Biochemist: How does a small helical protein grip a surface that mixes greasy side chains, charges and the backbone of a strand and loop? That is the problem posed by this ASCH domain-containing protein from Chloroflexota.

The target sequence is: MNDPVAYLDAIKLRLIASPIIAEYRIVKERATRTDGYLRVRATLVNGDSLELVEAFERGRSEIVVLDYRHQWMDAVQSRLRRRWDGAPHHPELSGFPHHVHAENEEHVIAGHPMSILAILDELERLT

The starting minibinder is: VSAEDEEVLRRIMEAAERSGNDAFSDLVQMLIKAFESGDIEMFQALLRLAVRLKRRVRRRRRRR

Predicted structure:
Amino acid sequence: MNDPVAYLDAIKLRLIASPIIAEYRIVKERATRTDGYLRVRATLVNGDSLELVEAFERGRSEIVVLDYRHQWMDAVQSRLRRRWDGAPHHPELSGFPHHVHAENEEHVIAGHPMSILAILDELERLT
Amino acid sequence: VSAEDEEVLRRIMEAAERSGNDAFSDLVQMLIKAFESGDIEMFQALLRLAVRLKRRVRRRRRRR
């Protein structure tokens, strides 16, 4: 699948179906035949906050992640649990390799961008 | 589309109006697209998902 409109719908279905997402609000969304963008603020079932940001474009046979920034906070939004950022197709941005930031835990993500779909898979494994 | 399906859709639309949760409004848009395209299987799958979502929201409210 390489249609940005269909990809955006797939992200929304994944959010709705996820057992760890209690609710979400779309801050900004855009999808054309060539590219798309999504910014979402979600509340997890454990009460934590999650902000998800992804820019993406149509590739030949797949969607290509252009940029991402995801942030997981505790329920009162005072403590960072993790932040993922990086850009595989924006060489002017800092970060090759991609980065994960945590106040009380350090993770290094090697090699691949973290799509919203990948973040939800990761968080469902951790929580 | 059955009368039961129409009732589920009506309840989801009501939840979308009352809630700051965009999951309900996004589901409504997807249901409309499936209905307009005649994709009965997708429409029924989306209705089943809507029922699960409404149950999940009620469970979260109980934790308060």
């Amino acid at each position: 699948m390489n249609d940005p409109v269909a990809y955006l719908d797939a992200i929304k279905l994944r959010l709705i179906a996820s057992p760890i997402i209690a609710e979400y609000r779309i801050v900004k969304e855009r999808a054309t035949r060539t590219d798309g963008y999504l910014r979402v603020r979600a509340t997890l079932v454990n009460g934590d906050s999650l902000e998800l940001v992804e820019a993406f474009e149509r590739g030949r046979s797949e969607i290509v992640v252009l940029d991402y920034r995801h942030q997981w906070m505790d329920a009162v939004q005072s403590r960072l649990r993790r932040r993922w950022d990086g850009a595989p197709h924006h060489p002017e941005l800092s970060g090759f390799p991609h980065h994960v930031h945590a106040e009380n835990e350090e993770h290094v993500i090697a090699g691949h961008p973290m799509s919203i779909l990948a973040i939800l898979d990761e968080l469902e494994r951790l929580t | 589309v059955s009368a039961e399906d129409e009732e589920v859709l009506r309840r989801i639309m009501e939840a979308a109006e009352r809630s700051g949760n965009d999951a309900f409004s996004d589901l409504v848009q997807m249901l409309i697209k499936a209905f307009e395209s005649g994709d009965i299987e997708m429409f029924q799958a989306l209705l089943r998902l809507a029922v699960r979502l409404k149950r999940r929201v009620r469970r979260r409210r109980r934790r308060r």

Structural biologist: The site includes a target helix carrying Asp9, Lys12, Leu13, Ile16 and Ala17, a loop from Ser18 to Ile21, and a strand from Ala22 to Ile26. The binder faces it with its second and third helices and a loop. All structures and binding changes here are computed from modelled interfaces, not measured. Each step alters the template, meaning the best design so far.

Biochemist: Start with p.Leu49Arg. This leucine in the binder's third helix rests against target Ile16 and Ala17.

Structural biologist: Predicted binding is far weaker, and no reliable arrangement of the complex emerges. A charge is probably costly against that nonpolar patch. Leucine stays.

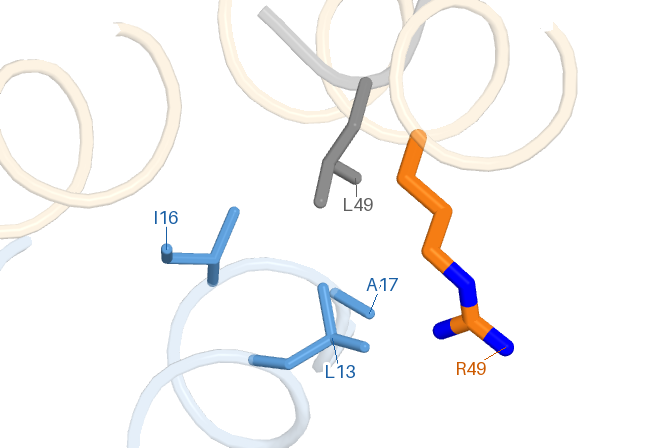
The p.Leu49Arg change beside target Leu13, Ile16 and Ala17, with the old side chain gray, the new one orange and target residues blue. In every panel, a dashed line is a polar contact in that particular model; the text counts only contacts that most of the models share.

Biochemist: What about p.Lys33Arg, in the second helix? The lysine forms a salt bridge with target Asp9.

Structural biologist: It is predicted to stabilize the complex and enters the template. Arginine makes the same bridge. Its broad guanidinium group may suit the carboxylate better, though the contacts alone don't explain the gain.

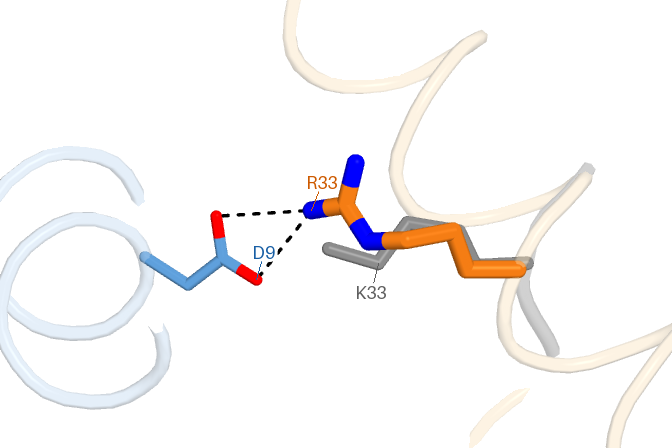
The p.Lys33Arg change with target Asp9.

Biochemist: And p.Arg62Ala? That arginine, near the binder's C-terminus, has no lasting contact with the target.

Structural biologist: Predicted binding is essentially unchanged. Alanine makes no steady contact either, and the template keeps arginine.

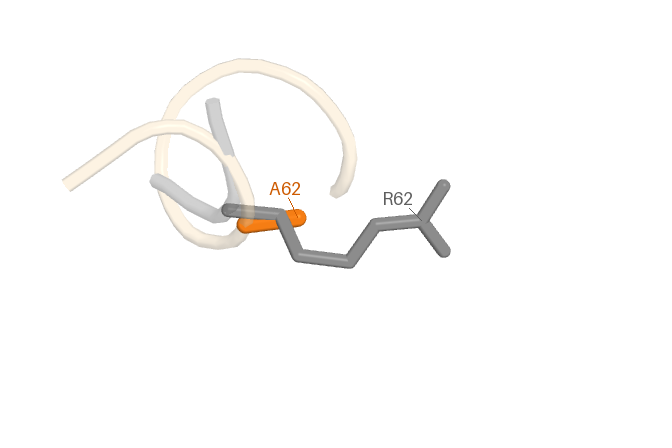
The p.Arg62Ala change, with no target residue near enough to draw.

Biochemist: In p.Ala23Met, a small second-helix residue touching target Tyr24 grows longer.

Structural biologist: Predicted binding stays about level, so alanine remains. Methionine reaches target Ile16 and Ile21 through Tyr24, while binder Arg56 adds contacts with the target's loop. Evidently there is room, but filling it needn't help.

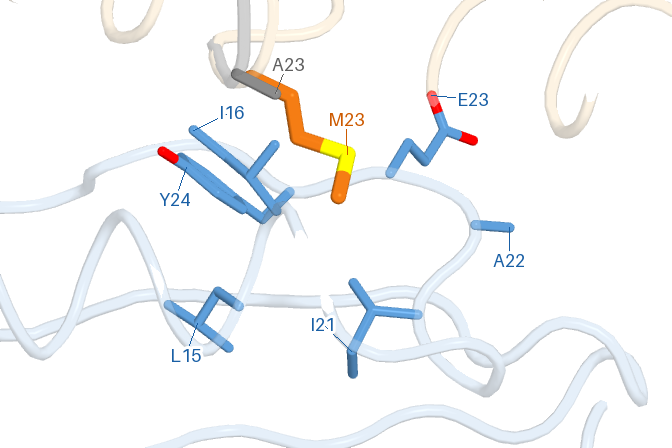
The p.Ala23Met change among target Ile16, Ile21, Ala22, Glu23 and Tyr24.

Biochemist: Then p.Asp22Glu. This second-helix aspartate lies along the target's strand, pairing backbone to backbone with Tyr24, forming a salt bridge with Arg25 and hydrogen-bonding to the Ile26 backbone.

Structural biologist: Predicted binding is weaker, and the change is dropped. Glutamate keeps the bond to target Ile26 but loses the backbone pairing and salt bridge, and binder Asn21 lets go of the strand. The extra methylene seems to spoil the spacing.

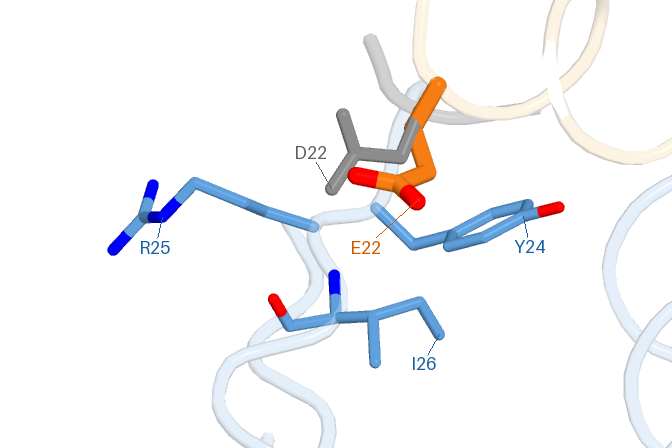
The p.Asp22Glu change along target Tyr24, Arg25 and Ile26.

Biochemist: Next door is p.Asn21Lys, in the binder's loop. Asparagine leans on target Glu23 and hydrogen-bonds to the backbone of target Tyr24.

Structural biologist: That is predicted to destabilize the complex greatly, so asparagine stays. Lysine finds no steady partner, even with target Glu23 nearby, and binder Asp22 loses its backbone pairing. The short amide probably helps align this segment with the strand.

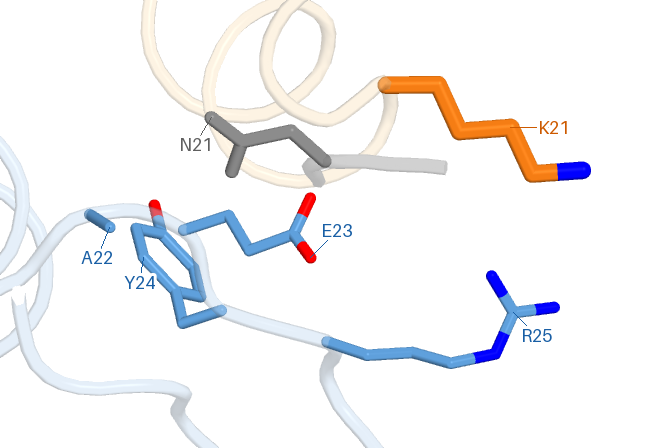
The p.Asn21Lys change near target Ala22, Glu23, Tyr24 and Arg25.

Biochemist: How does p.Asp26Phe fare? This second-helix aspartate forms a salt bridge with target Lys12 and a hydrogen bond with target Tyr24, but sits near the binder's own negative Glu29.

Structural biologist: Predicted binding weakens, and aspartate is kept. The ring meets target Asp9, Lys12, Leu13 and Ile16, but the binder shifts, and its Asn21 and Asp22 lose their bonds to the target's Tyr24 backbone. New packing apparently cannot repay the lost polar links.

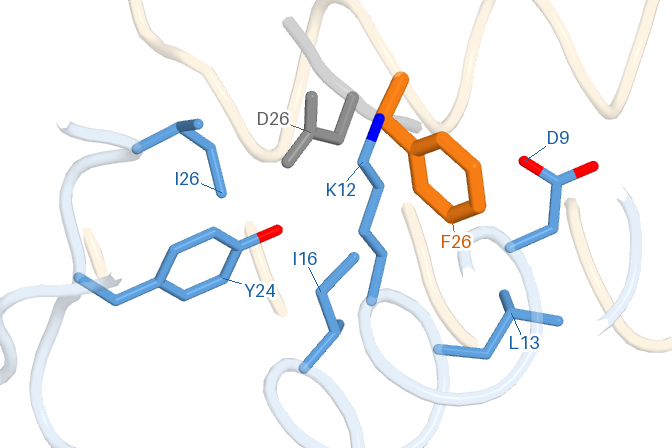
The p.Asp26Phe change among target Asp9, Lys12, Leu13, Ile16 and Tyr24.

Biochemist: With p.Arg33Asp, the residue bridging to target Asp9 reverses its charge.

Structural biologist: Predicted binding falls steeply, with no dependable placement of the binder. Facing carboxylates would likely repel each other. Arginine stays.

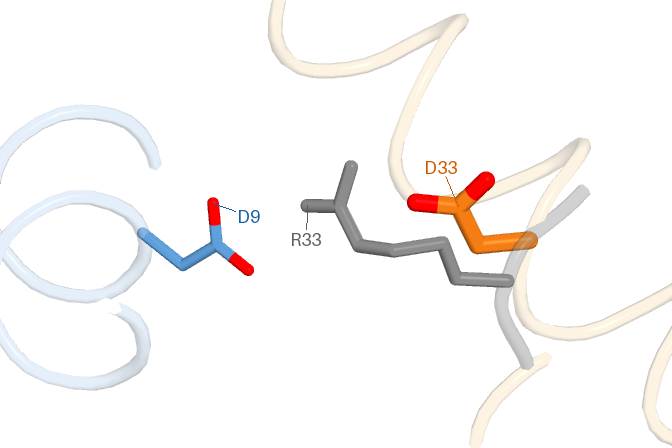
The p.Arg33Asp variant laid onto the template's pose, beside target Asp9.

Biochemist: What of p.Met30Phe? This second-helix methionine lies against target Asp9, Lys12 and Leu13.

Structural biologist: Predicted binding is stronger, and phenylalanine joins the template. The ring keeps those neighbors and also reaches target Ile16, probably covering the helix face more fully. Binder Asn21 and Arg56 gain hydrogen bonds to the backbone of target Ala22 and Ile21, respectively, although binder Asp22 stops packing against target Ile26.

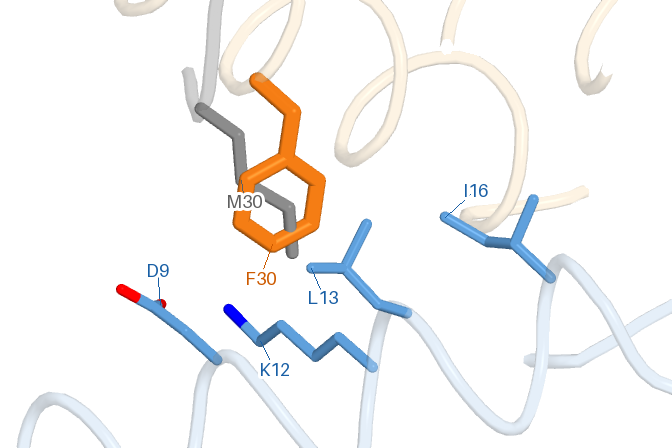
The p.Met30Phe change against target Asp9, Lys12, Leu13 and Ile16.

Biochemist: Take p.Gln44Ala, at a third-helix position with no regular target contact.

Structural biologist: It makes no real difference to predicted binding. Alanine also lies outside the interface, and glutamine is retained.

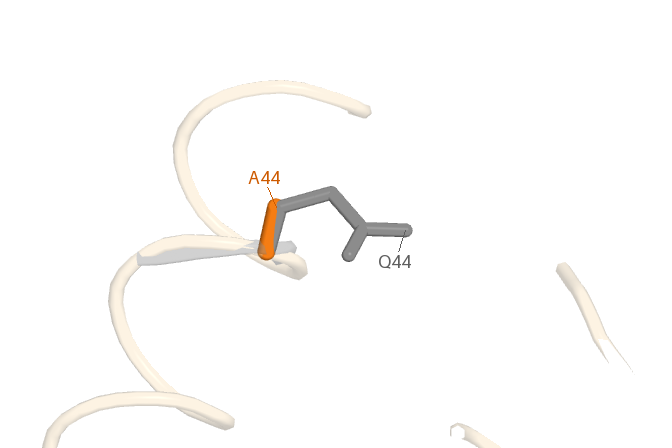
The p.Gln44Ala change, with no target residue close enough to show.

Biochemist: In p.Leu53Ala, the third helix loses a leucine that only grazes target Ile16 and Ala22.

Structural biologist: The change is predicted to destabilize the complex and is set aside. Alanine just brushes target Ile16, and binder Asn21 loses its bond to target Ala22. Leucine may support the surrounding interface more than its light contacts suggest.

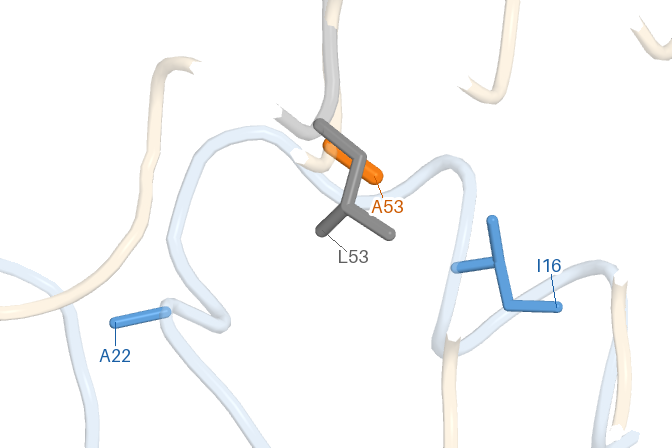
The p.Leu53Ala change near target Ile16 and Ala22.

Biochemist: Farther along that helix is p.Arg60Lys. The arginine rests on target Ala22 and Val45.

Structural biologist: Predicted binding holds steady, so the template does too. Lysine touches target Ala22 and Thr43 and forms a salt bridge with target Glu23, while binder Gly20 loses a backbone hydrogen bond to target Arg25. Gains and losses may cancel.

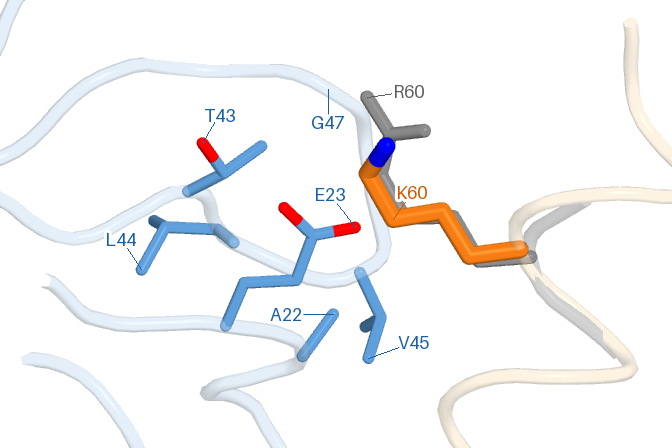
The p.Arg60Lys change near target Ala22, Glu23, Thr43 and Val45.

Biochemist: And p.Arg60Met, which removes the charge beside target Ala22 and Val45?

Structural biologist: Again predicted binding is much the same, and arginine stays. Methionine contacts target Ala22, Glu23, Thr43 and Val45. A long, flexible side chain seems sufficient here, charged or not.

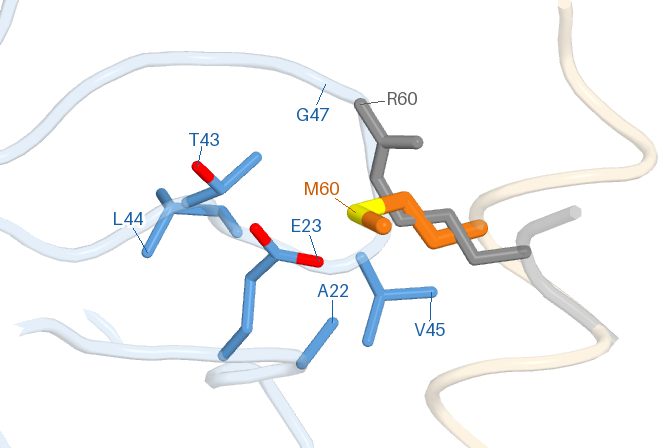
The p.Arg60Met change near target Ala22, Glu23, Thr43 and Val45.

Biochemist: Now p.Asp26Ile replaces the polar partner of target Lys12 and Tyr24 with a branched hydrocarbon.

Structural biologist: Predicted binding is much weaker, and the binder has no convincing docked position. Like phenylalanine, isoleucine can supply neither the salt bridge nor the hydrogen bond, which probably explains both outcomes. Aspartate remains.

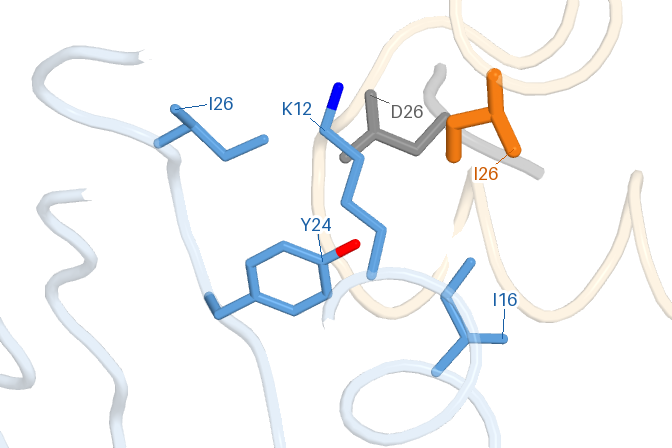
The p.Asp26Ile change among target Lys12, Ile16, Tyr24 and Ile26.

Biochemist: Consider p.Arg56Ala, in the third helix. Arginine hydrogen-bonds to the backbone of target Ile16, Ser18 and Ile21, and lies against target Pro19, Ile21 and Val45.

Structural biologist: Predicted binding drops, so arginine is kept. Alanine only skims target Ile21, Ala22 and Val45. The guanidinium group likely serves the backbone carbonyls where the target's helix ends, which a methyl cannot do.

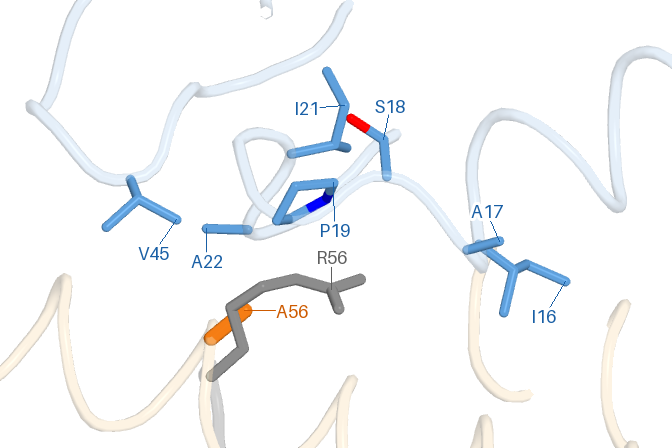
The p.Arg56Ala change beside target Ile16, Ser18, Pro19, Ile21 and Val45.

Biochemist: What happens with p.Arg33Thr, a short, neutral replacement for the partner of target Asp9?

Structural biologist: Predicted binding is about equal, and the change isn't adopted. Threonine has no stable target contact, and binder Gly20 loses its bond to target Arg25. The salt bridge thus looks dispensable, at least with binder Phe30 present. That suggests aspartate suffered more from repulsion than from losing the bridge.

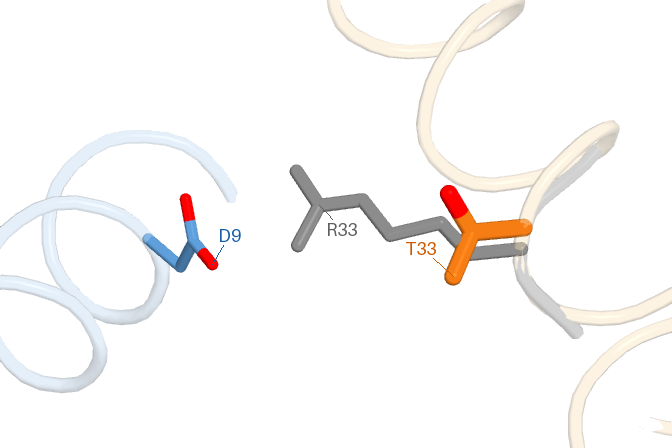
The p.Arg33Thr change with target Asp9.

Biochemist: Then p.Leu53Lys puts a charge where leucine lightly touches target Ile16 and Ala22.

Structural biologist: It is predicted to destabilize the complex, and leucine stays. Lysine hydrogen-bonds to the backbone of target Ile21 and Ala22, but binder Arg56 and Asn21 lose their bonds to those residues. It appears to compete with its neighbors and, like alanine, lacks leucine's nonpolar bulk.

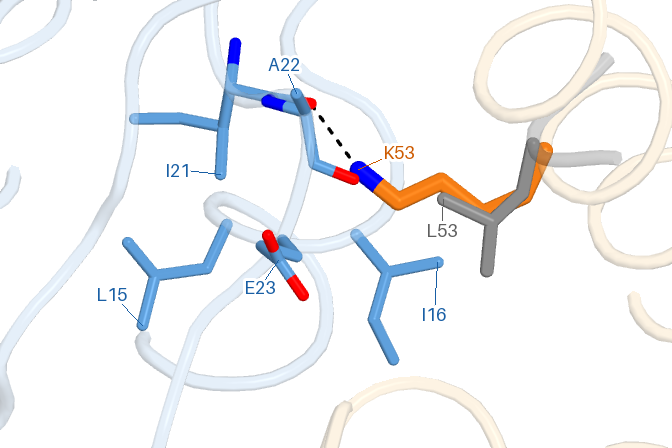
The p.Leu53Lys change near target Ile16, Ile21 and Ala22.

Biochemist: And p.Arg56Tyr, exchanging the arginine bonded to the backbone of target Ile16, Ser18 and Ile21 for a ring?

Structural biologist: Predicted binding is far weaker, so arginine remains. Tyrosine rests on target Ala22 and Val45 without those hydrogen bonds. Binder Asn21 loses its bond to target Ala22, and binder Arg60 leaves target Val45. Since this fares worse than alanine, the rigid ring probably also disturbs its neighbors.

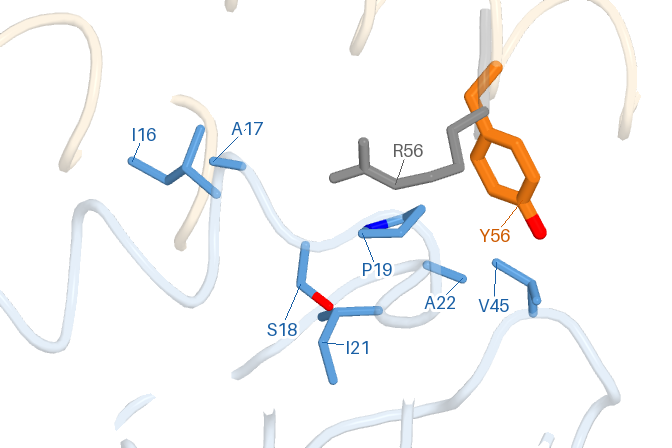
The p.Arg56Tyr change beside target Ile16, Ser18, Ile21, Ala22 and Val45.

Biochemist: How about p.Phe30Leu? The phenylalanine covers target Asp9, Lys12, Leu13 and Ile16.

Structural biologist: Predicted binding weakens sharply, and phenylalanine is retained. Leucine keeps only target Asp9 and Leu13, and binder Gly20, Asn21 and Arg56 each lose contact with a target partner. Hydrophobicity alone seems insufficient: methionine reaches target Lys12, and phenylalanine reaches Ile16 as well.

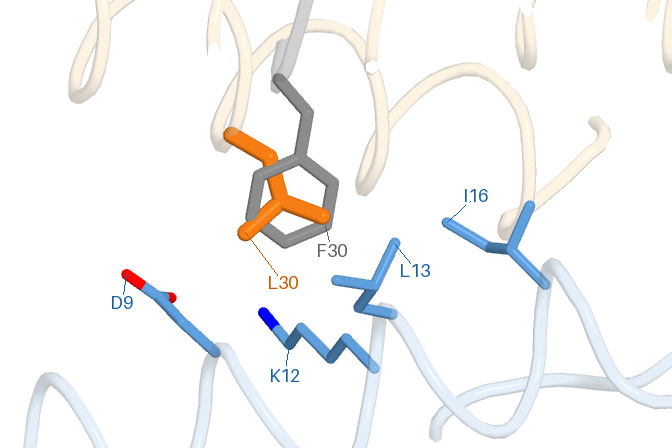
The p.Phe30Leu change against target Asp9, Lys12, Leu13 and Ile16.

Biochemist: Which design comes out best overall?

Structural biologist: The one carrying p.Met30Phe + p.Lys33Arg. Its predicted binding is far stronger than the starting design's, and its interface is modelled with confidence.

Its sequence is: VSAEDEEVLRRIMEAAERSGNDAFSDLVQFLIRAFESGDIEMFQALLRLAVRLKRRVRRRRRRR

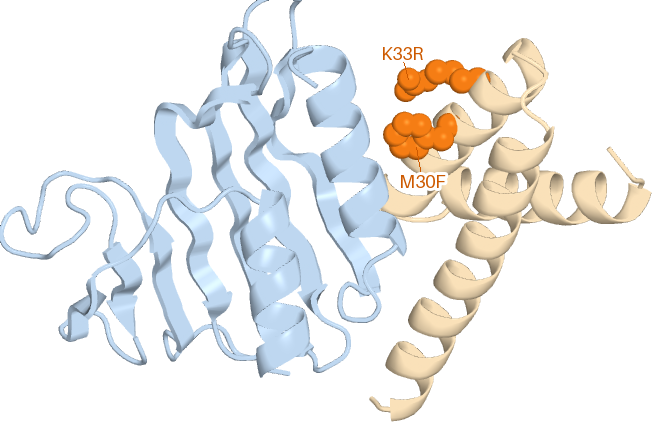
The whole final complex, with the target pale blue, the binder pale orange and the side chains from p.Met30Phe + p.Lys33Arg as orange spheres.

Biochemist: So what does this target want from a binder?

Structural biologist: The predictions favor nonpolar cover for its helix, ringed by well-placed polar groups. On the binder, that means a broad ring at position 30 over target Leu13 and Ile16, with leucines at 49 and 53. Short polar side chains suit positions 21 and 22, asparagine and aspartate along the target's strand. Aspartate at 26 serves target Lys12 and Tyr24, and arginine at 56 holds the backbone around the target's loop. Binder position 33 favors arginine over lysine, yet tolerates threonine. Positions 23, 44, 60 and 62 accept the substitutions tried.

The predictions argue against a negative charge facing target Asp9 and, on the binder, positive charges at 49 or 53, longer side chains at 21 or 22, nonpolar ones at 26, leucine at 30, alanine at 53, and alanine or tyrosine at 56. Added contacts offer little when they displace existing hydrogen bonds.